Researcher: The target is the repressor LexA from Maledivibacter halophilus, possibly just one domain of it: MKLNDCHVNLYKAIKEYHTDNGYSPTVRELKDMCNYKSTSTVHGHLKVLEKAGYIEIGKRKSRSIKLL

The starting design is an antibody Fv: VH: QVQLQQSAAELARPGASVKMSCKASGYDIEDYAMHWIKQRPGQGLEWIGYIDLTINDIEYNQKFRDKTTLTADKSSSTAYMQLSSLTSEDSAVYYCARYDNILGVHVYWGQGTLVTVSA VL: QAVVTQESALTTSPGETVTLTCRSSTGAITEDDHPNWVQEKPDHLFTGLIGGTSKRVPGVPARFSGSLIGDKAALTITGAQTEDEAIYFCALVQRMRSVFGGGTKLTVL

The two are predicted to dock like this:
Amino acid sequence: MKLNDCHVNLYKAIKEYHTDNGYSPTVRELKDMCNYKSTSTVHGHLKVLEKAGYIEIGKRKSRSIKLL
Amino acid sequence: QVQLQQSAAELARPGASVKMSCKASGYDIEDYAMHWIKQRPGQGLEWIGYIDLTINDIEYNQKFRDKTTLTADKSSSTAYMQLSSLTSEDSAVYYCARYDNILGVHVYWGQGTLVTVSA
Amino acid sequence: QAVVTQESALTTSPGETVTLTCRSSTGAITEDDHPNWVQEKPDHLFTGLIGGTSKRVPGVPARFSGSLIGDKAALTITGAQTEDEAIYFCALVQRMRSVFGGGTKLTVL
């Protein structure tokens, strides 16, 4: 499945955050890191990444993005 | 039908480099990660790394990071692995394998490239 | 730096049920380790069988199933057939890395 540059950039930010910190970023942190105006845009991109099999998003918890 | 065709066996001397290929057909190489796996005589398999053109990501097993370079050429649908500074420990069969993110397994494998390192 | 351990060899007979196991040196295997199974037949013919603990690859016979049993991942062949004689490798995905076991040689007599 092909992803666009926004999905790829978001994935790279998630991976870098895990590498630097040892735990998942929050959606709000990703919004700020990637300079989005809204967390709803980040949620949308996260769902595409999850459907493509690159991440798993935990229940209703912050810091619940797992790299697969 | 998916096929991964690997390049011919290599005979090399210690200290040399080899570059092997894995030509993919039956799918778009940009849609799946290509993994590389080493099998030495006996039974063991060692994961070397992957190149994933979908997300522009390359990852190496730490053991192989200073020895291995993974590349791909989209126009020829071919992935490559280069091994440098060869030693007798590098004598093995090397496989490319297509990984399926949804299933979580290497579904399709190439036939392997035998590398023999001999003084 | 996990070590994945499998039985080195198992023998079964046609029609019998056999279970191959996979253990991690770092602790109990969970769904988050993404245990998966590949088959090697002569000569160097590898195919994926089971991914994500229990997801059968399309085209793999229904007699192959994957599960977690206690601390281990398991591949069960219900009603083994002579063509199932092969080497079976377990692998885990840990921190975006694949780690393979040593493989189990299954003999079907």
């Amino acid at each position: 499945m092909k992803l666009n540059d926004c999905h790829v950039n978001l994935y790279k930010a998630i991976k870098e955050y895990h590498t630097d910190n040892g735990y998942s970023p929050t959606v709000r942190e990703l919004k700020d890191m990637c300079n989005y105006k809204s967390t709803s845009t980040v949620h949308g991109h996260l769902k595409v990444l999850e459907k493509a099999g690159y991440i798993e998003i935990g229940k209703r918890k912050s810091r619940s993005i797992k790299l697969l | 039908q998916v096929q991964l065709q690997q390049s011919a066996a290599e005979l090399a001397r210690p200290g040399a480099s080899v570059k092997m290929s894995c030509k993919a057909s039956g799918y778009d190489i940009e849609d799946y990660a290509m993994h590389w796996i080493k099998q030495r005589p006996g039974q063991g398999l060692e994961w070397i790394g992957y190149i994933d053109l979908t997300i522009n990501d390359i990852e190496y097993n730490q053991k192989f990071r200073d020895k291995t370079t993974l590349t791909a050429d989209k126009s020829s649908s071919t992935a490559y692995m280069q091994l440098s500074s060869l030693t007798s420990e590098d004598s093995a069969v090397y496989y490319c394998a297509r990984y399926d993110n949804i299933l979580g397994v290497h579904v399709y494998w190439g036939q392997g490239t035998l590398v023999t390192v001999s003084a | 730096q996990a070590v994945v351990t499998q039985e080195s060899a198992l023998t079964t007979s046609p029609g019998e049920t056999v279970t191959l196991t996979c253990r991690s040196s770092t602790g109990a295997i969970t769904e988050d380790d993404h245990p998966n199974w590949v088959q090697e037949k002569p000569d160097h013919l590898f195919t994926g069988l089971i991914g994500g603990t229990s997801k059968r690859v399309p085209g793999v016979p229904a007699r192959f199933s994957g599960s977690l049993i206690g601390d281990k991942a398991a591949l069960t062949i219900t009603g083994a057939q002579t063509e199932d004689e092969a080497i079976y490798f377990c692998a885990l995905v840990q921190r975006m890395r694949s780690v393979f076991g040593g493989g189990t040689k299954l003999t079907v007599l």

How does it sit?

Modeller: Every structure and binding change here is a computed prediction, with nothing measured in a lab. I number each chain sequentially and mark binder residues HC or LC for heavy or light chain; unmarked residues are the target's.

In CDR-H1, HC D28, E30 and D31 form salt bridges with K2. In CDR-H2, HC D52 hydrogen-bonds to Y54, HC T54 lies against L3 and Y54, and HC I55 against Y11 and Y54. The HC N56 backbone bonds to K12, while HC D57 and E59 pair with K15. HC N101 in CDR-H3 rests on G53 and Y54, and LC D32 in CDR-L1 pairs with K66.

Researcher: How's binding affected by HC T54N?

Modeller: Positively, in the prediction. Threonine only rests against L3 and Y54. Asparagine keeps the L3 contact and hydrogen-bonds to Y54 and the backbone of M1 and L3. Its amide, both donor and acceptor, seems well suited to this terminal loop. This candidate becomes the best design so far.

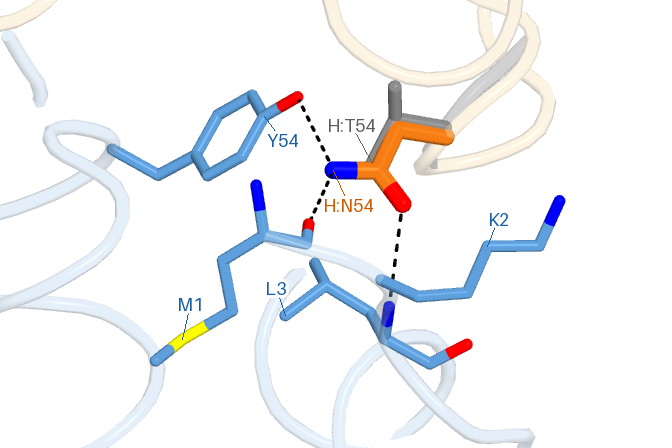
HC T54N beside target M1, K2, L3 and Y54, with the old side chain gray, the new one orange and target residues blue. Only one of the repeated predictions is pictured each time, with dashes for its possible hydrogen bonds; the text counts only contacts that most of the models share.

Researcher: Tell me plainly whether HC E59K helps or harms binding.

Modeller: It's predicted to harm it, so the glutamate stays. That acid pairs with K15 on a target helix, and with lysine no reliable binding arrangement emerges. Attraction has probably turned into repulsion.

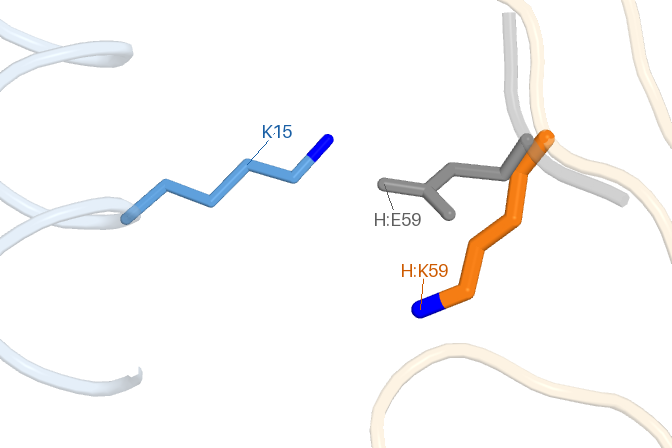
HC E59K with target K15.

Researcher: Suppose HC I55V were introduced. What would happen?

Modeller: Probably little change in predicted binding. The shorter valine loses L3 but still meets Y11 and Y54, and HC D57 settles against K15. A small branched hydrophobe apparently suffices, though isoleucine stays.

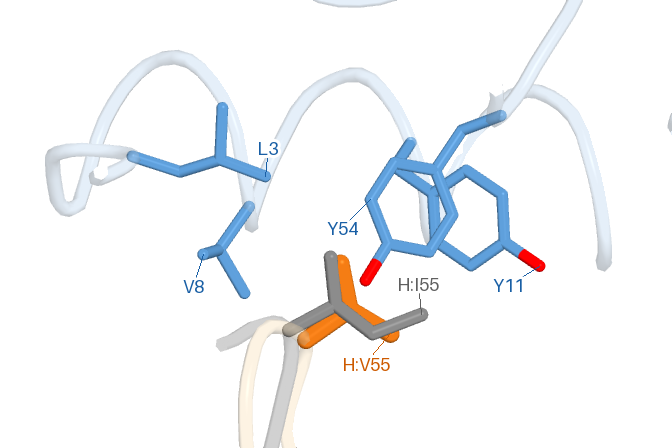
HC I55V among target L3, V8, Y11 and Y54.

Researcher: Would it bind better or worse after HC E30W with HC I55Y?

Modeller: Far worse, by prediction, and both are dropped. The first removes an acid paired with K2; the second puts a ring where isoleucine fits against L3, Y11 and Y54. The complex can't be placed with confidence, and this candidate alone can't divide the blame.

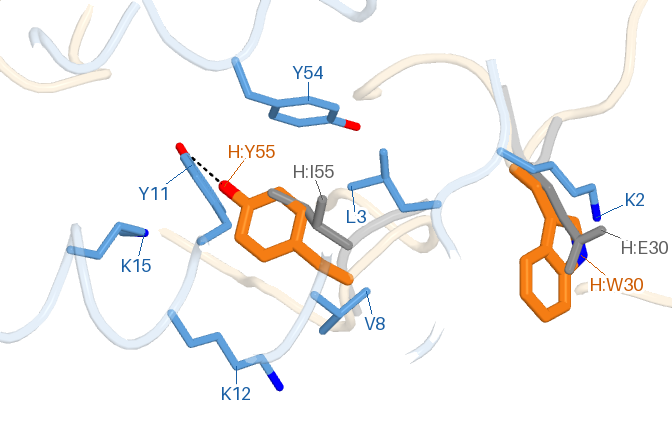
HC E30W and HC I55Y with target K2, L3, Y11 and Y54.

Researcher: Does HC D52E with HC N54A weaken or strengthen the grip?

Modeller: It greatly weakens the modelled grip, leaving no dependable arrangement, so neither is kept. Glutamate lengthens the acid that bonds to Y54, and alanine can't make the amide's bonds to M1, L3 and Y54. Either could be responsible.

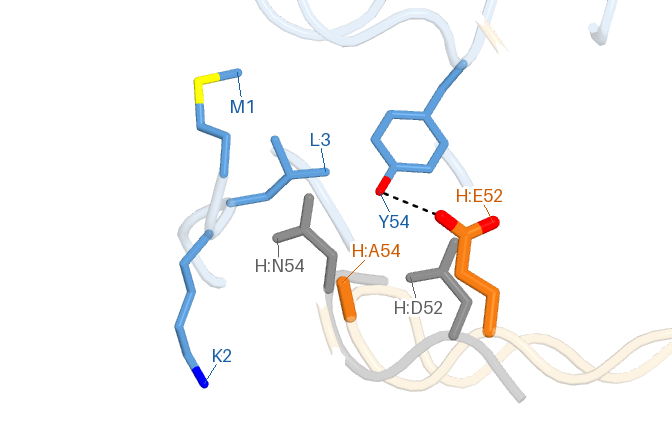
HC D52E and HC N54A near target M1, L3 and Y54.

Researcher: How does HC I55F affect binding?

Modeller: Very negatively, as computed, so it's set aside. Isoleucine's fit against L3, Y11 and Y54 gives way to an uncertain placement. Phenylalanine is hydrophobic too, so I suspect its size and flat shape.

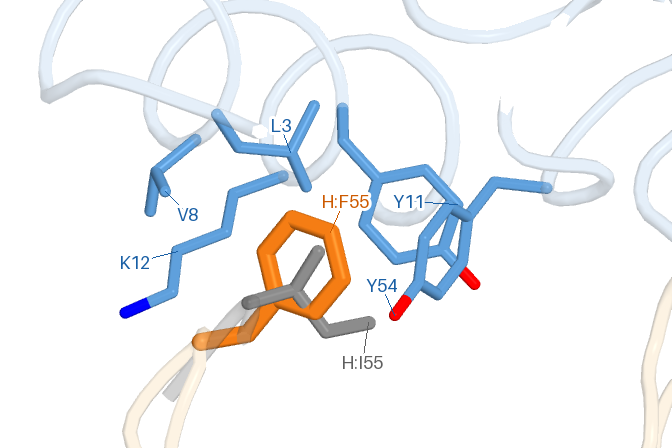
HC I55F among target L3, V8, Y11, K12 and Y54.

Researcher: Does HC D52S help or harm?

Modeller: It harms predicted binding badly, and aspartate stays. Aspartate both touches and hydrogen-bonds to Y54; with serine, no convincing complex forms. Being shorter and neutral, serine may be a poor partner for the tyrosine hydroxyl.

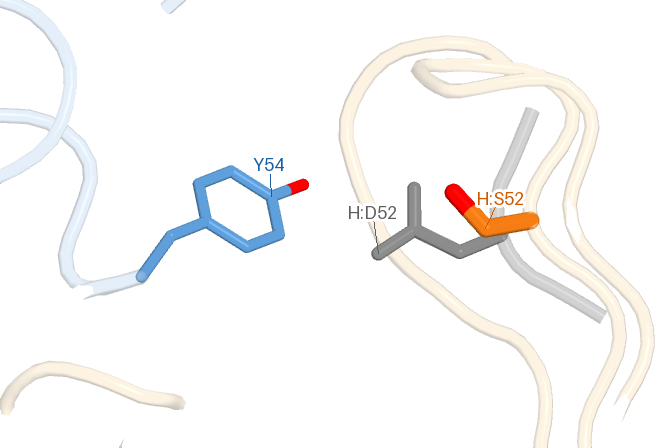
HC D52S laid onto the earlier design's pose, beside target Y54.

Researcher: Suppose HC I55Y comes alone. What happens?

Modeller: Binding is expected to weaken sharply, so it's discarded. Again nothing reliable replaces isoleucine's contacts with L3, Y11 and Y54. This replacement is damaging without HC E30W, and both rings now suggest limited room here.

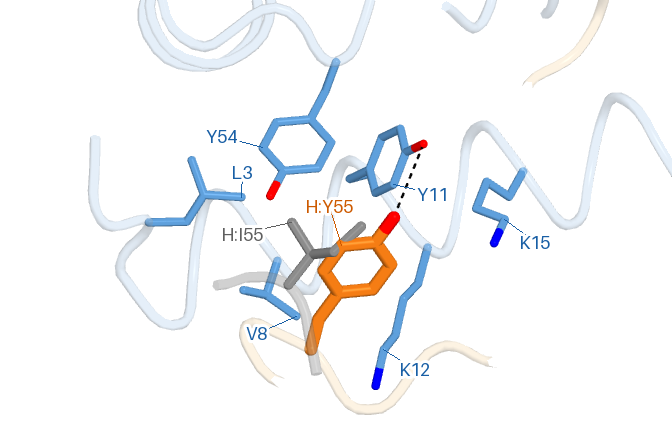
HC I55Y among target L3, V8, Y11, K12, K15 and Y54.

Researcher: Is binding better or worse after HC Y50G?

Modeller: Neither, it's predicted to be similar. This CDR-H2 tyrosine only grazes K15, and glycine makes no lasting contact, so there seems little to lose. The best design so far is unchanged.

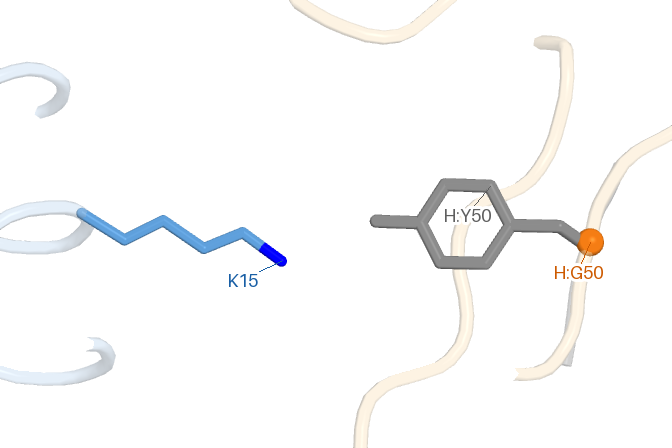
HC Y50G near target K15.

Researcher: Does HC D31S with LC Q94H weaken or strengthen the grip?

Modeller: It strengthens the predicted grip, and both are carried forward. By now HC D31 only brushes K2, as does the serine. LC position 94, in CDR-L3, has no stable target contact with either residue. HC E30 newly leans on K2, but the contacts don't clearly explain the gain, and neither replacement can take the credit alone.

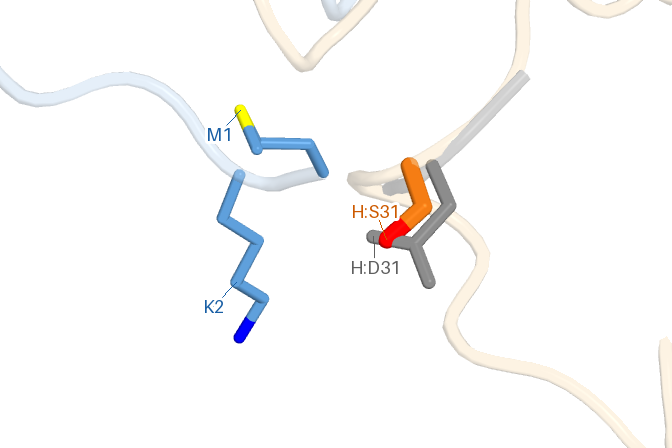
HC D31S near target M1 and K2.

Researcher: How's binding affected by HC G104R?

Modeller: Very positively, in the prediction, making this the best design so far. The CDR-H3 glycine has no lasting target contact, whereas arginine hydrogen-bonds to the G53 backbone and lies against L68. HC N101 also gains bonds to Y54 and the A52 backbone. Arginine's long reach and hydrogen-bond donors probably anchor the loop, helping that asparagine engage.

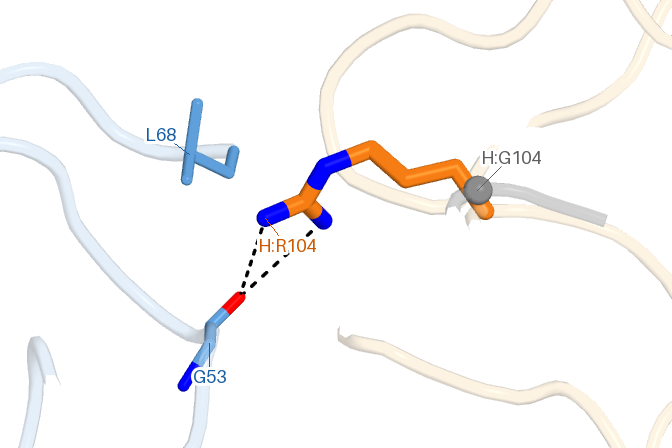
HC G104R with target G53 and L68.

Researcher: Plainly, does LC D32L help or harm?

Modeller: It harms computed binding and isn't kept. Aspartate forms a salt bridge with K66 on a target strand, while leucine hardly reaches that lysine. Losing the charge pair is the likely cost.

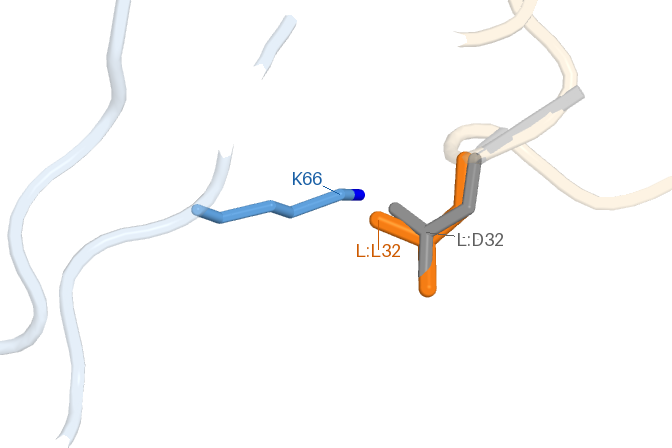
LC D32L beside target K66.

Researcher: Suppose threonine returns through HC N54T. What happens?

Modeller: Predicted binding weakens, so asparagine stays. Threonine still touches L3 and Y54, but the hydrogen bonds to M1, L3 and Y54 go, and HC E30 loses its close fit against K2. That supports the amide's bonds being what matters.

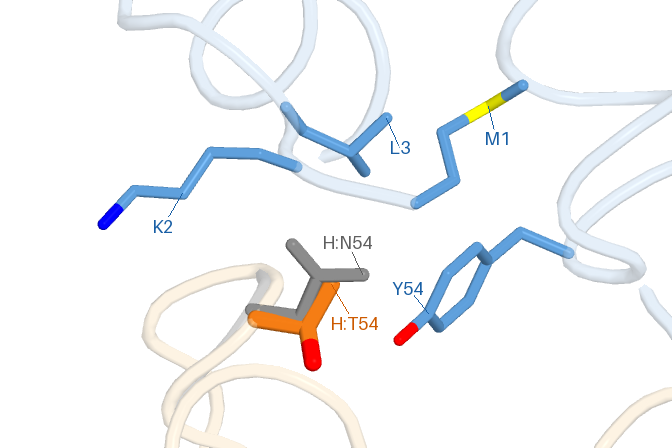
HC N54T with target M1, K2, L3 and Y54.

Researcher: Would it bind better or worse after HC I102D?

Modeller: Neither, the prediction is similar, and isoleucine is retained. It skims K51, A52 and G53 from CDR-H3; aspartate skims only K51, forming no salt bridge. HC N101 also loses its hold on Y54, and the contacts don't explain why that costs so little.

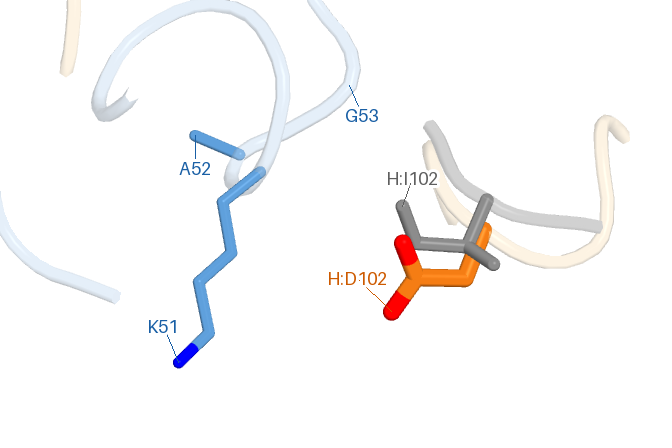
HC I102D near target K51, A52 and G53.

Researcher: Does HC D52W weaken or strengthen the grip?

Modeller: It severely weakens the expected grip and is dropped. A bulky ring replaces the small acid bonded to Y54, and the complex has no trustworthy arrangement. Since serine also fares badly, size alone seems insufficient as an explanation; aspartate's particular bond probably matters.

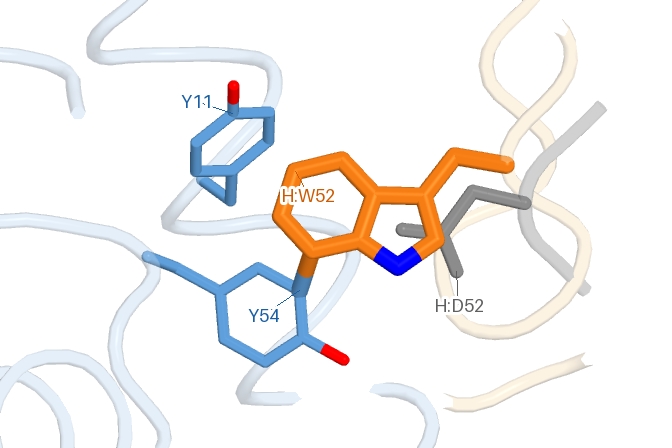
HC D52W beside target Y11 and Y54.

Researcher: How's binding affected by HC N54T with LC R95E?

Modeller: Negatively, as modelled, so neither stays. Threonine again forfeits the bonds to M1, L3 and Y54. In CDR-L3, glutamate rests on L67 just as arginine does. HC N54T is harmful by itself and could account for the decline, leaving the charge reversal's own effect unclear.

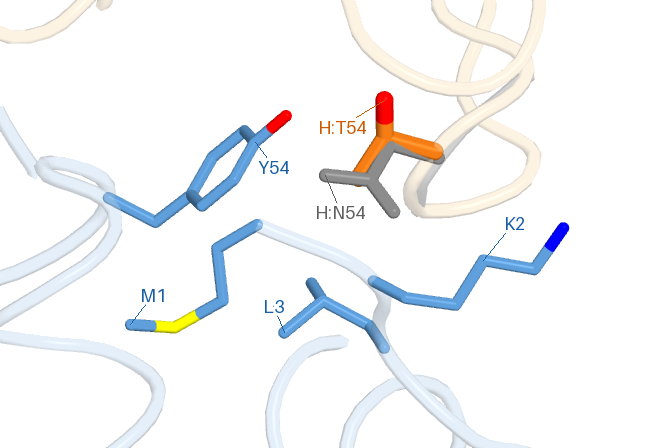
HC N54T near target M1, K2, L3 and Y54.

Researcher: Tell me whether LC D32V helps or harms.

Modeller: It's predicted to harm, and aspartate remains. The K66 salt bridge disappears and valine finds no steady contact. As with leucine, a hydrophobe apparently can't stand in for the acid.

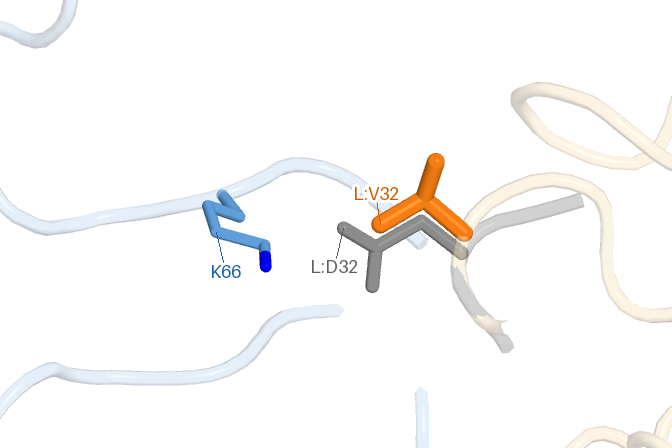
LC D32V near target K66.

Researcher: Suppose HC N54I and LC V93T come together. What happens?

Modeller: Binding is expected to fall steeply, so neither is adopted. Isoleucine touches L3 and Y54 but cannot make asparagine's hydrogen bonds, though HC E59 moves against K15. LC position 93 has no stable target contact before or after. I suspect the lost bonds, but an indirect effect of LC V93T can't be excluded.

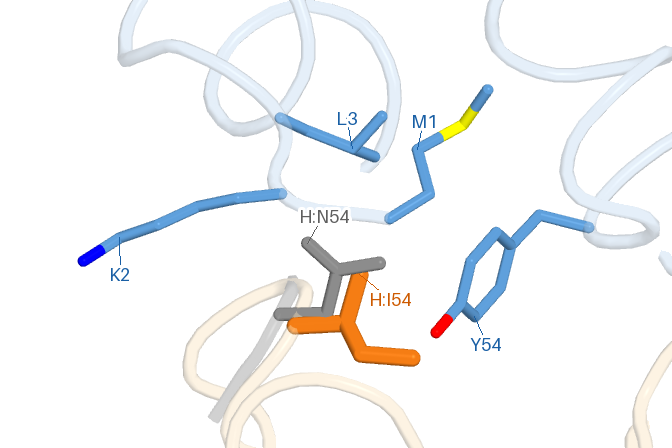
HC N54I beside target M1, K2, L3 and Y54.

Researcher: Which design comes out best overall?

Modeller: The one carrying HC T54N, HC D31S, HC G104R and LC Q94H. It's predicted to bind far better than the start, with a confidently modelled interface.

Its sequence is: VH: QVQLQQSAAELARPGASVKMSCKASGYDIESYAMHWIKQRPGQGLEWIGYIDLNINDIEYNQKFRDKTTLTADKSSSTAYMQLSSLTSEDSAVYYCARYDNILRVHVYWGQGTLVTVSA VL: QAVVTQESALTTSPGETVTLTCRSSTGAITEDDHPNWVQEKPDHLFTGLIGGTSKRVPGVPARFSGSLIGDKAALTITGAQTEDEAIYFCALVHRMRSVFGGGTKLTVL

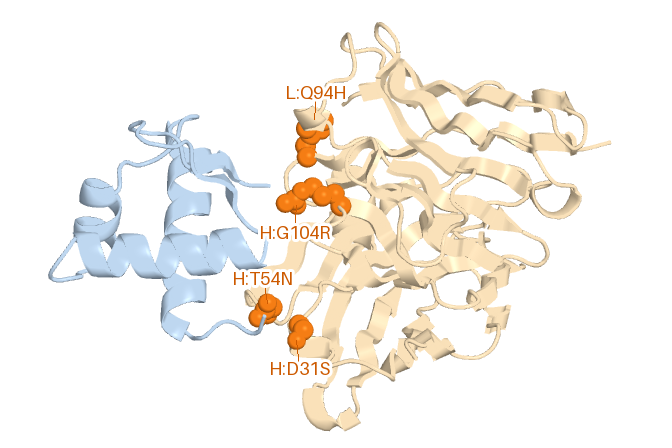
The whole final complex, with the target pale blue, the binder pale orange and side chains that differ from the start as orange spheres.

Researcher: What does this target want from a binder?

Modeller: The predictions favor a close fit around Y54, with aspartate at HC 52, asparagine at HC 54 that also bonds to the M1 and L3 backbone, and isoleucine or valine at HC 55 against Y11. Arginine at HC 104 reaches G53 and L68, while HC N101 bonds to A52 and Y54. LC M96 and R95 add contacts with Y54 and L67.

They also favor acids facing the lysines: HC E59 at K15 and LC D32 at K66. HC D57 at K15 and HC E30 at K2 fit that pattern, though neither is tested alone. HC 50 and 102 look more tolerant. The things to avoid are aromatic rings at HC 55, replacing the aspartate at HC 52 or the amide at HC 54, a positive charge at HC 59, and hydrophobes at LC 32.